# A Helical Minibinder at the Surface of a DUF433 Protein

A surface that mixes hydrocarbon with charge sets a binder two tasks: to cover the nonpolar patches, and to compensate the polar groups that lose water in the process. The site on the DUF433 domain-containing protein from Anaerolinea sp. posed this problem, with leucine, alanine and aromatic side chains lying among arginines and glutamates.

Target sequence: MVMATGTSIQTLIESIPGVYGGTPRLARSGLPILQLAADYESGMRLAEFHEAYPEIDDESLHAGIAYYLLNRAAIDEELRVRREEALADFAECEARRAAESA

Starting 78-residue minibinder: SYSEFIRRIVEKFLEEPMRARIFYYAVAKVLGIDIKKVREMDVDELTEIVVKMSSEQLKQLILLNFGVLPEVLKEVKQ

In silico complex, binder last:
Amino acid sequence: MVMATGTSIQTLIESIPGVYGGTPRLARSGLPILQLAADYESGMRLAEFHEAYPEIDDESLHAGIAYYLLNRAAIDEELRVRREEALADFAECEARRAAESA
Amino acid sequence: SYSEFIRRIVEKFLEEPMRARIFYYAVAKVLGIDIKKVREMDVDELTEIVVKMSSEQLKQLILLNFGVLPEVLKEVKQ
């Protein structure tokens, strides 16, 4: 639903070309939606978000979560790709460590 | 060296306030310690901690940061 005279919650989300490749993030704080989504999927809720990011207000956190859930199919696919990349990065780190410790 | 590689990654996380917040929480979670203590640590202390992590700890750390880590690694590698 879009309120004809109210502020759109989309003002709390921004995608700026050239900034993190234009990926969506919370306005003002800059928390990438991909990171928020990963945090949410790991079980973080408002108390944990407040602990991790004390400067982000509840309206922004709720808007970010709603944005994720409304775009879940696309964001979950990006998370899957990023998780595969992260596991490859872990393997690289282990290889670098092993090369030095031998 | 591995230590230098990790240090550059830590530096890149700490250069930007939101990346630093993500990193501090992830380190605190992996170590099971108070995030306030992690926020007091400097680059040298954080680098030492990450270098000494077990394989399972490092994997967890990487997975807790994967929303931003690809960009950080790209910046470190060139």

All structures and outcomes described here were predicted by computation, and none was tested by experiment. A script chose the edits, and each variant was compared with its parent, the best design up to that point.

## Arginine 21 to tyrosine, leucine 58 to tyrosine, lysine 59 to proline

Predicted binding after these edits was greatly reduced. In the parent, binder Arg21 in helix 2 lay against target Tyr53 and Pro54 and formed a salt bridge with Glu55, while binder Leu58 and Lys59 in helix 5 rested on target Phe90. The variant could not be placed reliably on the target. Proline may have disrupted helix 5, but the removed charge and added bulk were also suspects. The parent was retained.

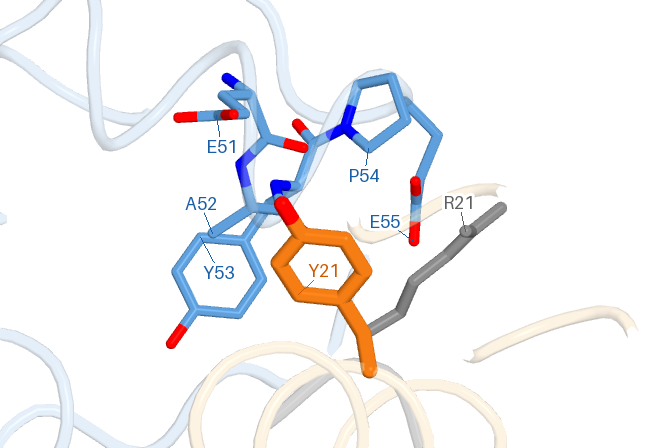
Arginine 21 (gray) to tyrosine (orange), with the variant overlaid on the parent's pose beside target Glu51, Ala52, Tyr53, Pro54 and Glu55 (blue). Dashes in these pictures mark polar contacts in a single prediction; the text goes by what most predictions agree on, which may be fewer bonds.

## Tyrosine 25 to threonine

Predicted affinity for this variant went down. The tyrosine in helix 2 had spanned target Met44 and Ala52, whereas threonine reached only Ala52. The shorter side chain probably left nonpolar surface uncovered, and gains elsewhere, including a hydrogen bond from binder Lys29 to target Ser42, did not compensate. Tyrosine was kept.

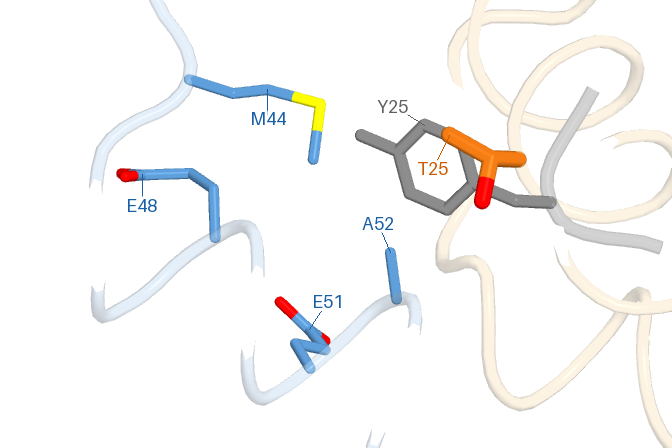
Tyrosine 25 to threonine, with target Met44, Glu48, Glu51 and Ala52.

## Asparagine 65 to valine

The model estimated that this edit boosted binding. Both side chains, at the end of helix 5, only grazed target Gln35, so the contacts did not explain the gain. A nonpolar residue may have better suited the binder's own packing. This variant became the parent.

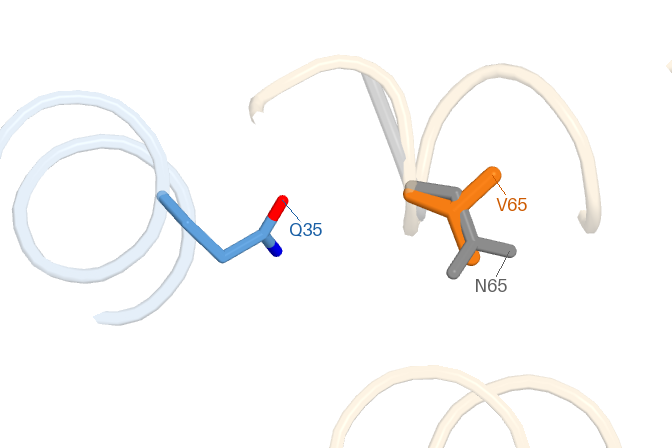
Asparagine 65 to valine, with target Gln35.

## Tyrosine 2 to serine, leucine 58 to valine

These edits were expected to make binding neither stronger nor weaker. In helix 1, serine gave up the tyrosine's packing against target Cys93, Arg96 and Arg97, but kept the backbone hydrogen bond to Glu100 and also bonded to it through its side chain. Valine still met target Phe90. Polar contact may have offset lost packing. Neither edit was carried forward.

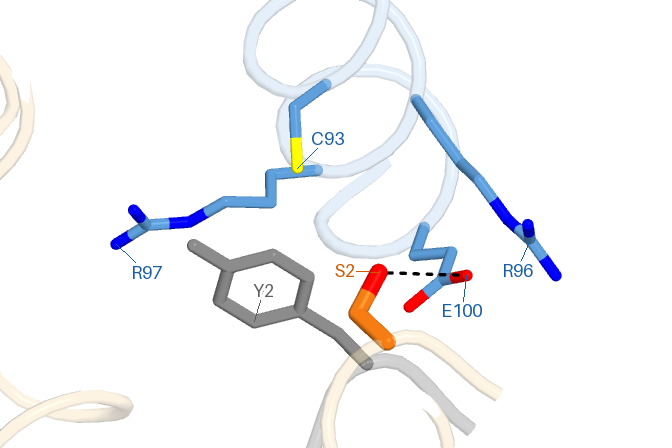
Tyrosine 2 to serine, with target Cys93, Arg96, Arg97 and Glu100.

## Phenylalanine 66 to tyrosine, lysine 74 to arginine

Relative to the parent, this pair gave a better predicted binder. In the loop after helix 5, tyrosine kept the phenylalanine's contacts with target Ala38, Leu79, Arg82 and Arg83, though not Ala86. Binder position 74, in helix 6, had no persistent target contact before or after. A hydroxyl-bearing ring plausibly suited a nonpolar patch bordered by arginines, but neither edit was tested alone. Both passed into the new parent.

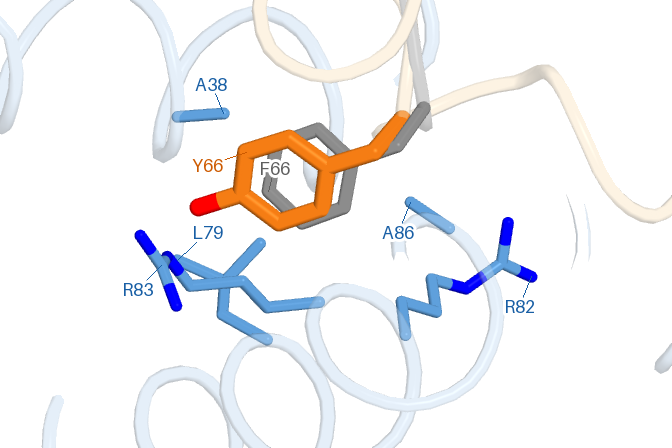
Phenylalanine 66 to tyrosine, with target Ala38, Leu79, Arg82, Arg83 and Ala86.

## Tyrosine 2 to phenylalanine, isoleucine 62 to tryptophan, tyrosine 66 to phenylalanine

Computed affinity after these edits was reduced. Binder Phe2 lacked the tyrosine's hydrogen bond to target Arg97. Tryptophan in helix 5 stayed on target Phe90 but exchanged Ala86 for Asp89 and Cys93, and binder Phe66 only brushed target Arg82 and Ala86. Since phenylalanine had packed well there earlier, the bulky tryptophan may have shifted the interface, which would also account for helix 2 losing contacts with target Leu31 and Tyr53. The variant was discarded.

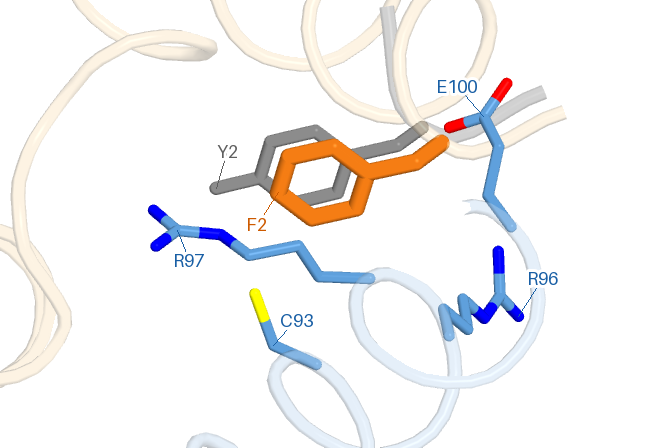
Tyrosine 2 to phenylalanine, with target Cys93, Arg96, Arg97 and Glu100.

## Glutamate 16 to lysine, glycine 67 to serine

Modelled binding after these two loop edits was essentially unchanged. Neither residue at binder position 16 engaged the target steadily. Serine preserved the glycine's backbone hydrogen bond to target Arg82, packed against Leu34 and hydrogen-bonded to Gln35. Binder Val68, however, lost its backbone bond to that glutamine, perhaps cancelling the gain. The parent stood.

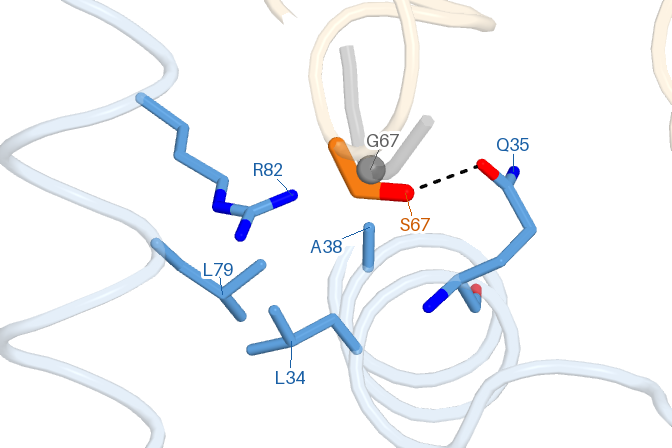
Glycine 67 to serine, with target Leu34, Gln35, Ala38, Leu79 and Arg82.

## Lysine 59 to glutamate

Predicted affinity for this variant stayed about the same. Lysine had lain against target Leu87 and Phe90, and glutamate retained Phe90. Tolerance of the reversed charge suggested that this position worked mainly through its hydrocarbon stem. The edit was not kept.

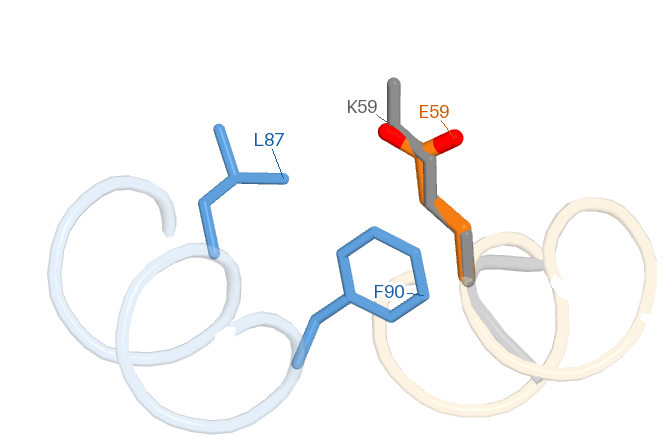
Lysine 59 to glutamate, with target Leu87 and Phe90.

## Serine 55 to asparagine, tyrosine 66 to tryptophan

By the model's estimate, these edits sharply diminished binding. The hydrogen bond from binder position 55, in helix 5, moved from target Glu94 to Arg97. Tryptophan held target Ala38, Arg82 and Arg83 but lost Leu79, and binder Pro70 came away from target Arg82. The larger ring may have fitted poorly, although the redirected hydrogen bond could also have mattered. Both edits were dropped.

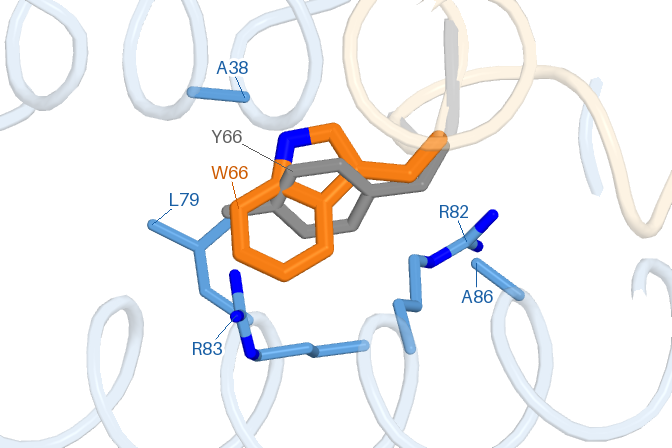
Tyrosine 66 to tryptophan, with target Ala38, Leu79, Arg82, Arg83 and Ala86.

## Leucine 73 to phenylalanine

There was reason to expect little change in binding from this edit. Leucine in helix 6 had touched target Asp89, and the ring extended to Glu92 and Cys93 as well, while binder Pro70 lost target Arg82. Covering a largely acidic surface with more hydrocarbon probably offered little. Leucine remained.

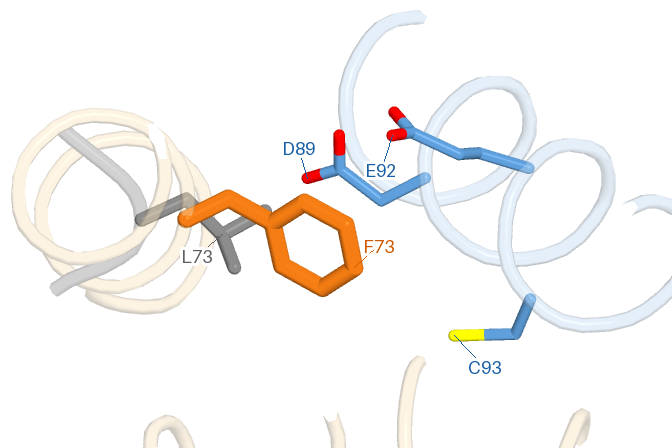
Leucine 73 to phenylalanine, with target Asp89, Glu92 and Cys93.

## Glutamate 75 to glutamine

This edit gave a binder predicted to be equivalent to the parent. Neither side chain in helix 6 made lasting contact with the target, so the charge appeared dispensable. Contacts regained elsewhere, including a hydrogen bond from binder Glu16 to target Tyr20, brought no evident benefit. The parent was retained.

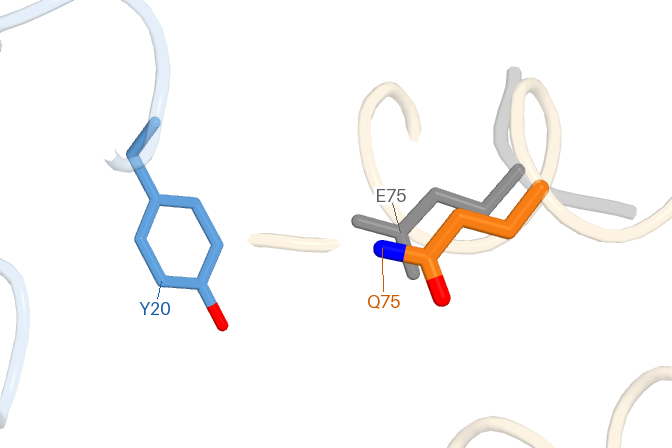
Glutamate 75 to glutamine, with target Tyr20.

## Tyrosine 66 to methionine

Computed affinity after this edit was about unchanged. Methionine lost target Ala38 and Leu79 but still lay along Arg82 and Arg83, and its backbone gained a hydrogen bond to Arg82. An aromatic ring therefore seemed inessential, perhaps because a flexible chain could adapt to the arginine stems. Tyrosine stayed in the parent.

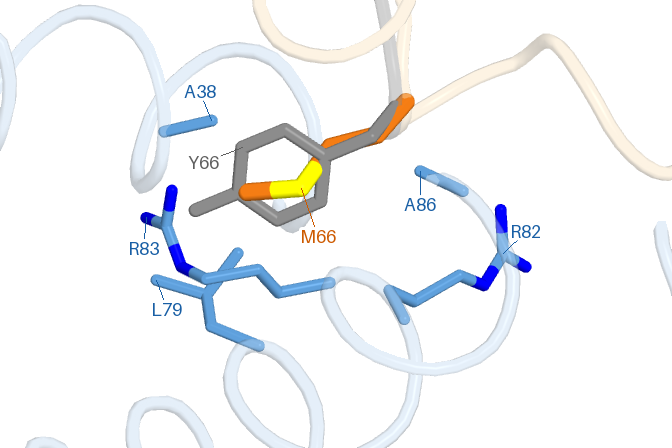
Tyrosine 66 to methionine, with target Ala38, Leu79, Arg82, Arg83 and Ala86.

## Phenylalanine 5 to tryptophan, arginine 39 to valine, leucine 64 to glutamine

Binding after these edits was predicted to be much as before. In helix 1, tryptophan added target Cys93 to the existing Arg96 contact. In helix 3, valine forfeited the arginine's hydrogen bond to the backbone of target Glu51 and its packing against Pro54. Binder Arg21 may have compensated, trading its salt bridge with target Glu55 for bonds to the backbone of Glu51 and Ala52. Glutamine in helix 5 preserved the leucine's backbone bond to target Gln35. None of the edits was adopted.

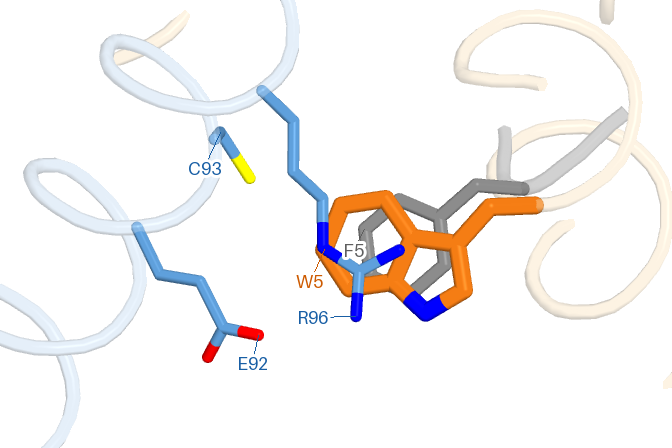
Phenylalanine 5 to tryptophan, with target Glu92, Cys93 and Arg96.

## Phenylalanine 5 to tyrosine, leucine 63 to methionine, glycine 67 to proline

Predicted affinity for this variant went up. Tyrosine remained on target Arg96, and methionine in helix 5 added target Ala86 to the leucine's contacts with Arg83 and Leu87. Proline packed against target Leu34, Gln35 and Leu79 and kept the backbone bond to Arg82, although binder positions 67 and 68 lost their backbone bonds to target Gln35. Fuller nonpolar packing and a stiffer loop were plausible causes, but the credit could not be divided. This variant became the parent.

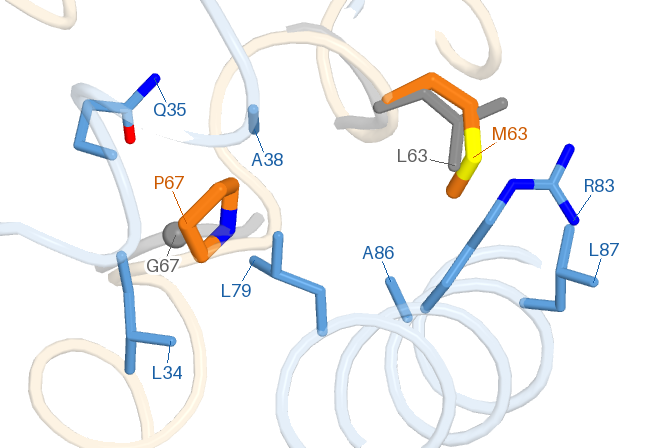
Glycine 67 to proline and leucine 63 to methionine, with target Leu34, Gln35, Ala38, Leu79, Arg83, Ala86 and Leu87.

## Leucine 58 to isoleucine, proline 67 to tyrosine

The model estimated that this pair greatly diminished binding. Isoleucine still met target Phe90. Tyrosine touched target Leu34 and Gln35 but lost Leu79 and the backbone bond to Arg82, and neighbouring binder Tyr66 left target Ala38. Binder Asp34 also approached the similarly charged target Glu51. Crowding in the loop seemed the likelier cause, though it was not isolated. The parent stood.

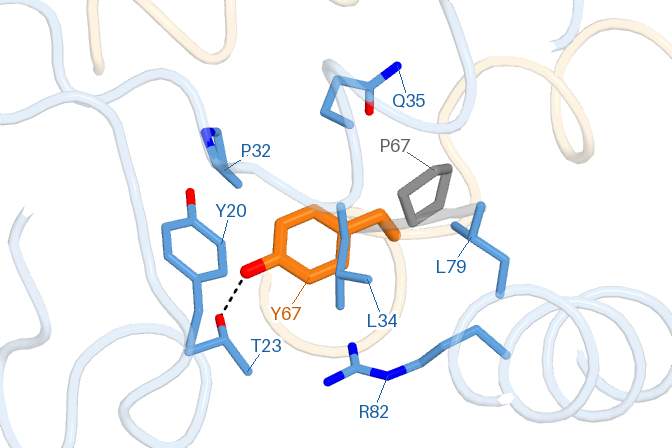
Proline 67 to tyrosine, with target residues including Pro32, Leu34, Gln35, Leu79 and Arg82.

## Glutamate 16 to aspartate, valine 51 to methionine, tyrosine 66 to leucine

These edits were expected to make binding much weaker. Binder position 16 and position 51, in helix 4, lost only glancing contacts. Leucine kept target Arg82 and Arg83 and gained Ala86, but lost Ala38 and Leu79. Methionine had lost that same pair without penalty, so the wider disturbance may have mattered more: binder Pro67, Leu69 and Pro70 parted from target Leu79, Ala86 and Arg82, respectively. No single edit could be blamed, and all were dropped.

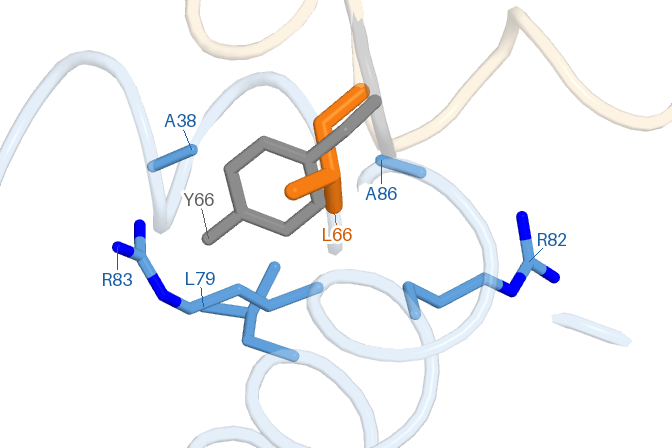
Tyrosine 66 to leucine, with target Ala38, Leu79, Arg82, Arg83 and Ala86.

## Serine 3 to histidine

Relative to the parent, this edit gave an equivalent binder in the model. Both residues in helix 1 merely skimmed target Glu100, presumably leaving little to gain or lose. Serine was kept.

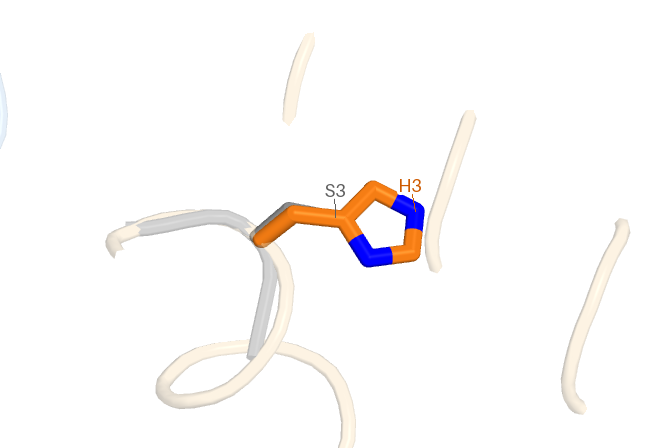
Serine 3 to histidine, with no target residue near enough to be drawn.

## The resulting design and the demands of the site

The best design combined asparagine 65 to valine, phenylalanine 66 to tyrosine, lysine 74 to arginine, phenylalanine 5 to tyrosine, leucine 63 to methionine and glycine 67 to proline. It was predicted to bind far better than the starting design, and its interface was modelled with confidence.

Final sequence: SYSEYIRRIVEKFLEEPMRARIFYYAVAKVLGIDIKKVREMDVDELTEIVVKMSSEQLKQLIMLVYPVLPEVLREVKQ

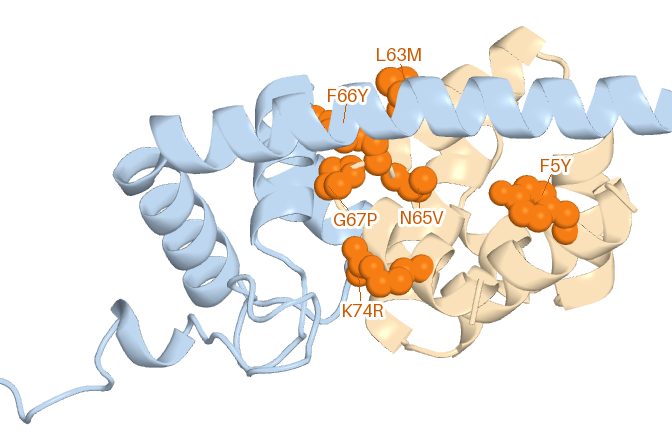
The final complex, with the target pale blue, the binder pale orange and side chains that differ from the start as orange spheres.

The predictions favored close, mostly nonpolar packing from binder helix 5 and the following loop. Binder Ile62 and Met63 together covered target Ala86, Leu87 and Phe90, while binder Val65 helped with almost no contact. At binder position 66, tyrosine or flexible methionine suited the stems of target Arg82 and Arg83. Binder position 67 called for a compact residue that preserved the backbone bond to target Arg82, with proline in the best design.

Elsewhere, the models favored tyrosine over threonine at binder position 25, against target Met44 and Ala52. Nonpolar binder Met18 and Ile22 covered target Leu31 and Tyr53, while binder Arg21 and Ser55 supplied polar partners for target Glu55 and Glu94, although these four were never tested individually. Extra contacts from larger side chains at binder positions 5 and 73 brought no evident gain. The features to avoid, each seen only alongside other edits, were proline within helix 5, tryptophan at binder position 62 or 66, leucine at 66 and a large ring at 67.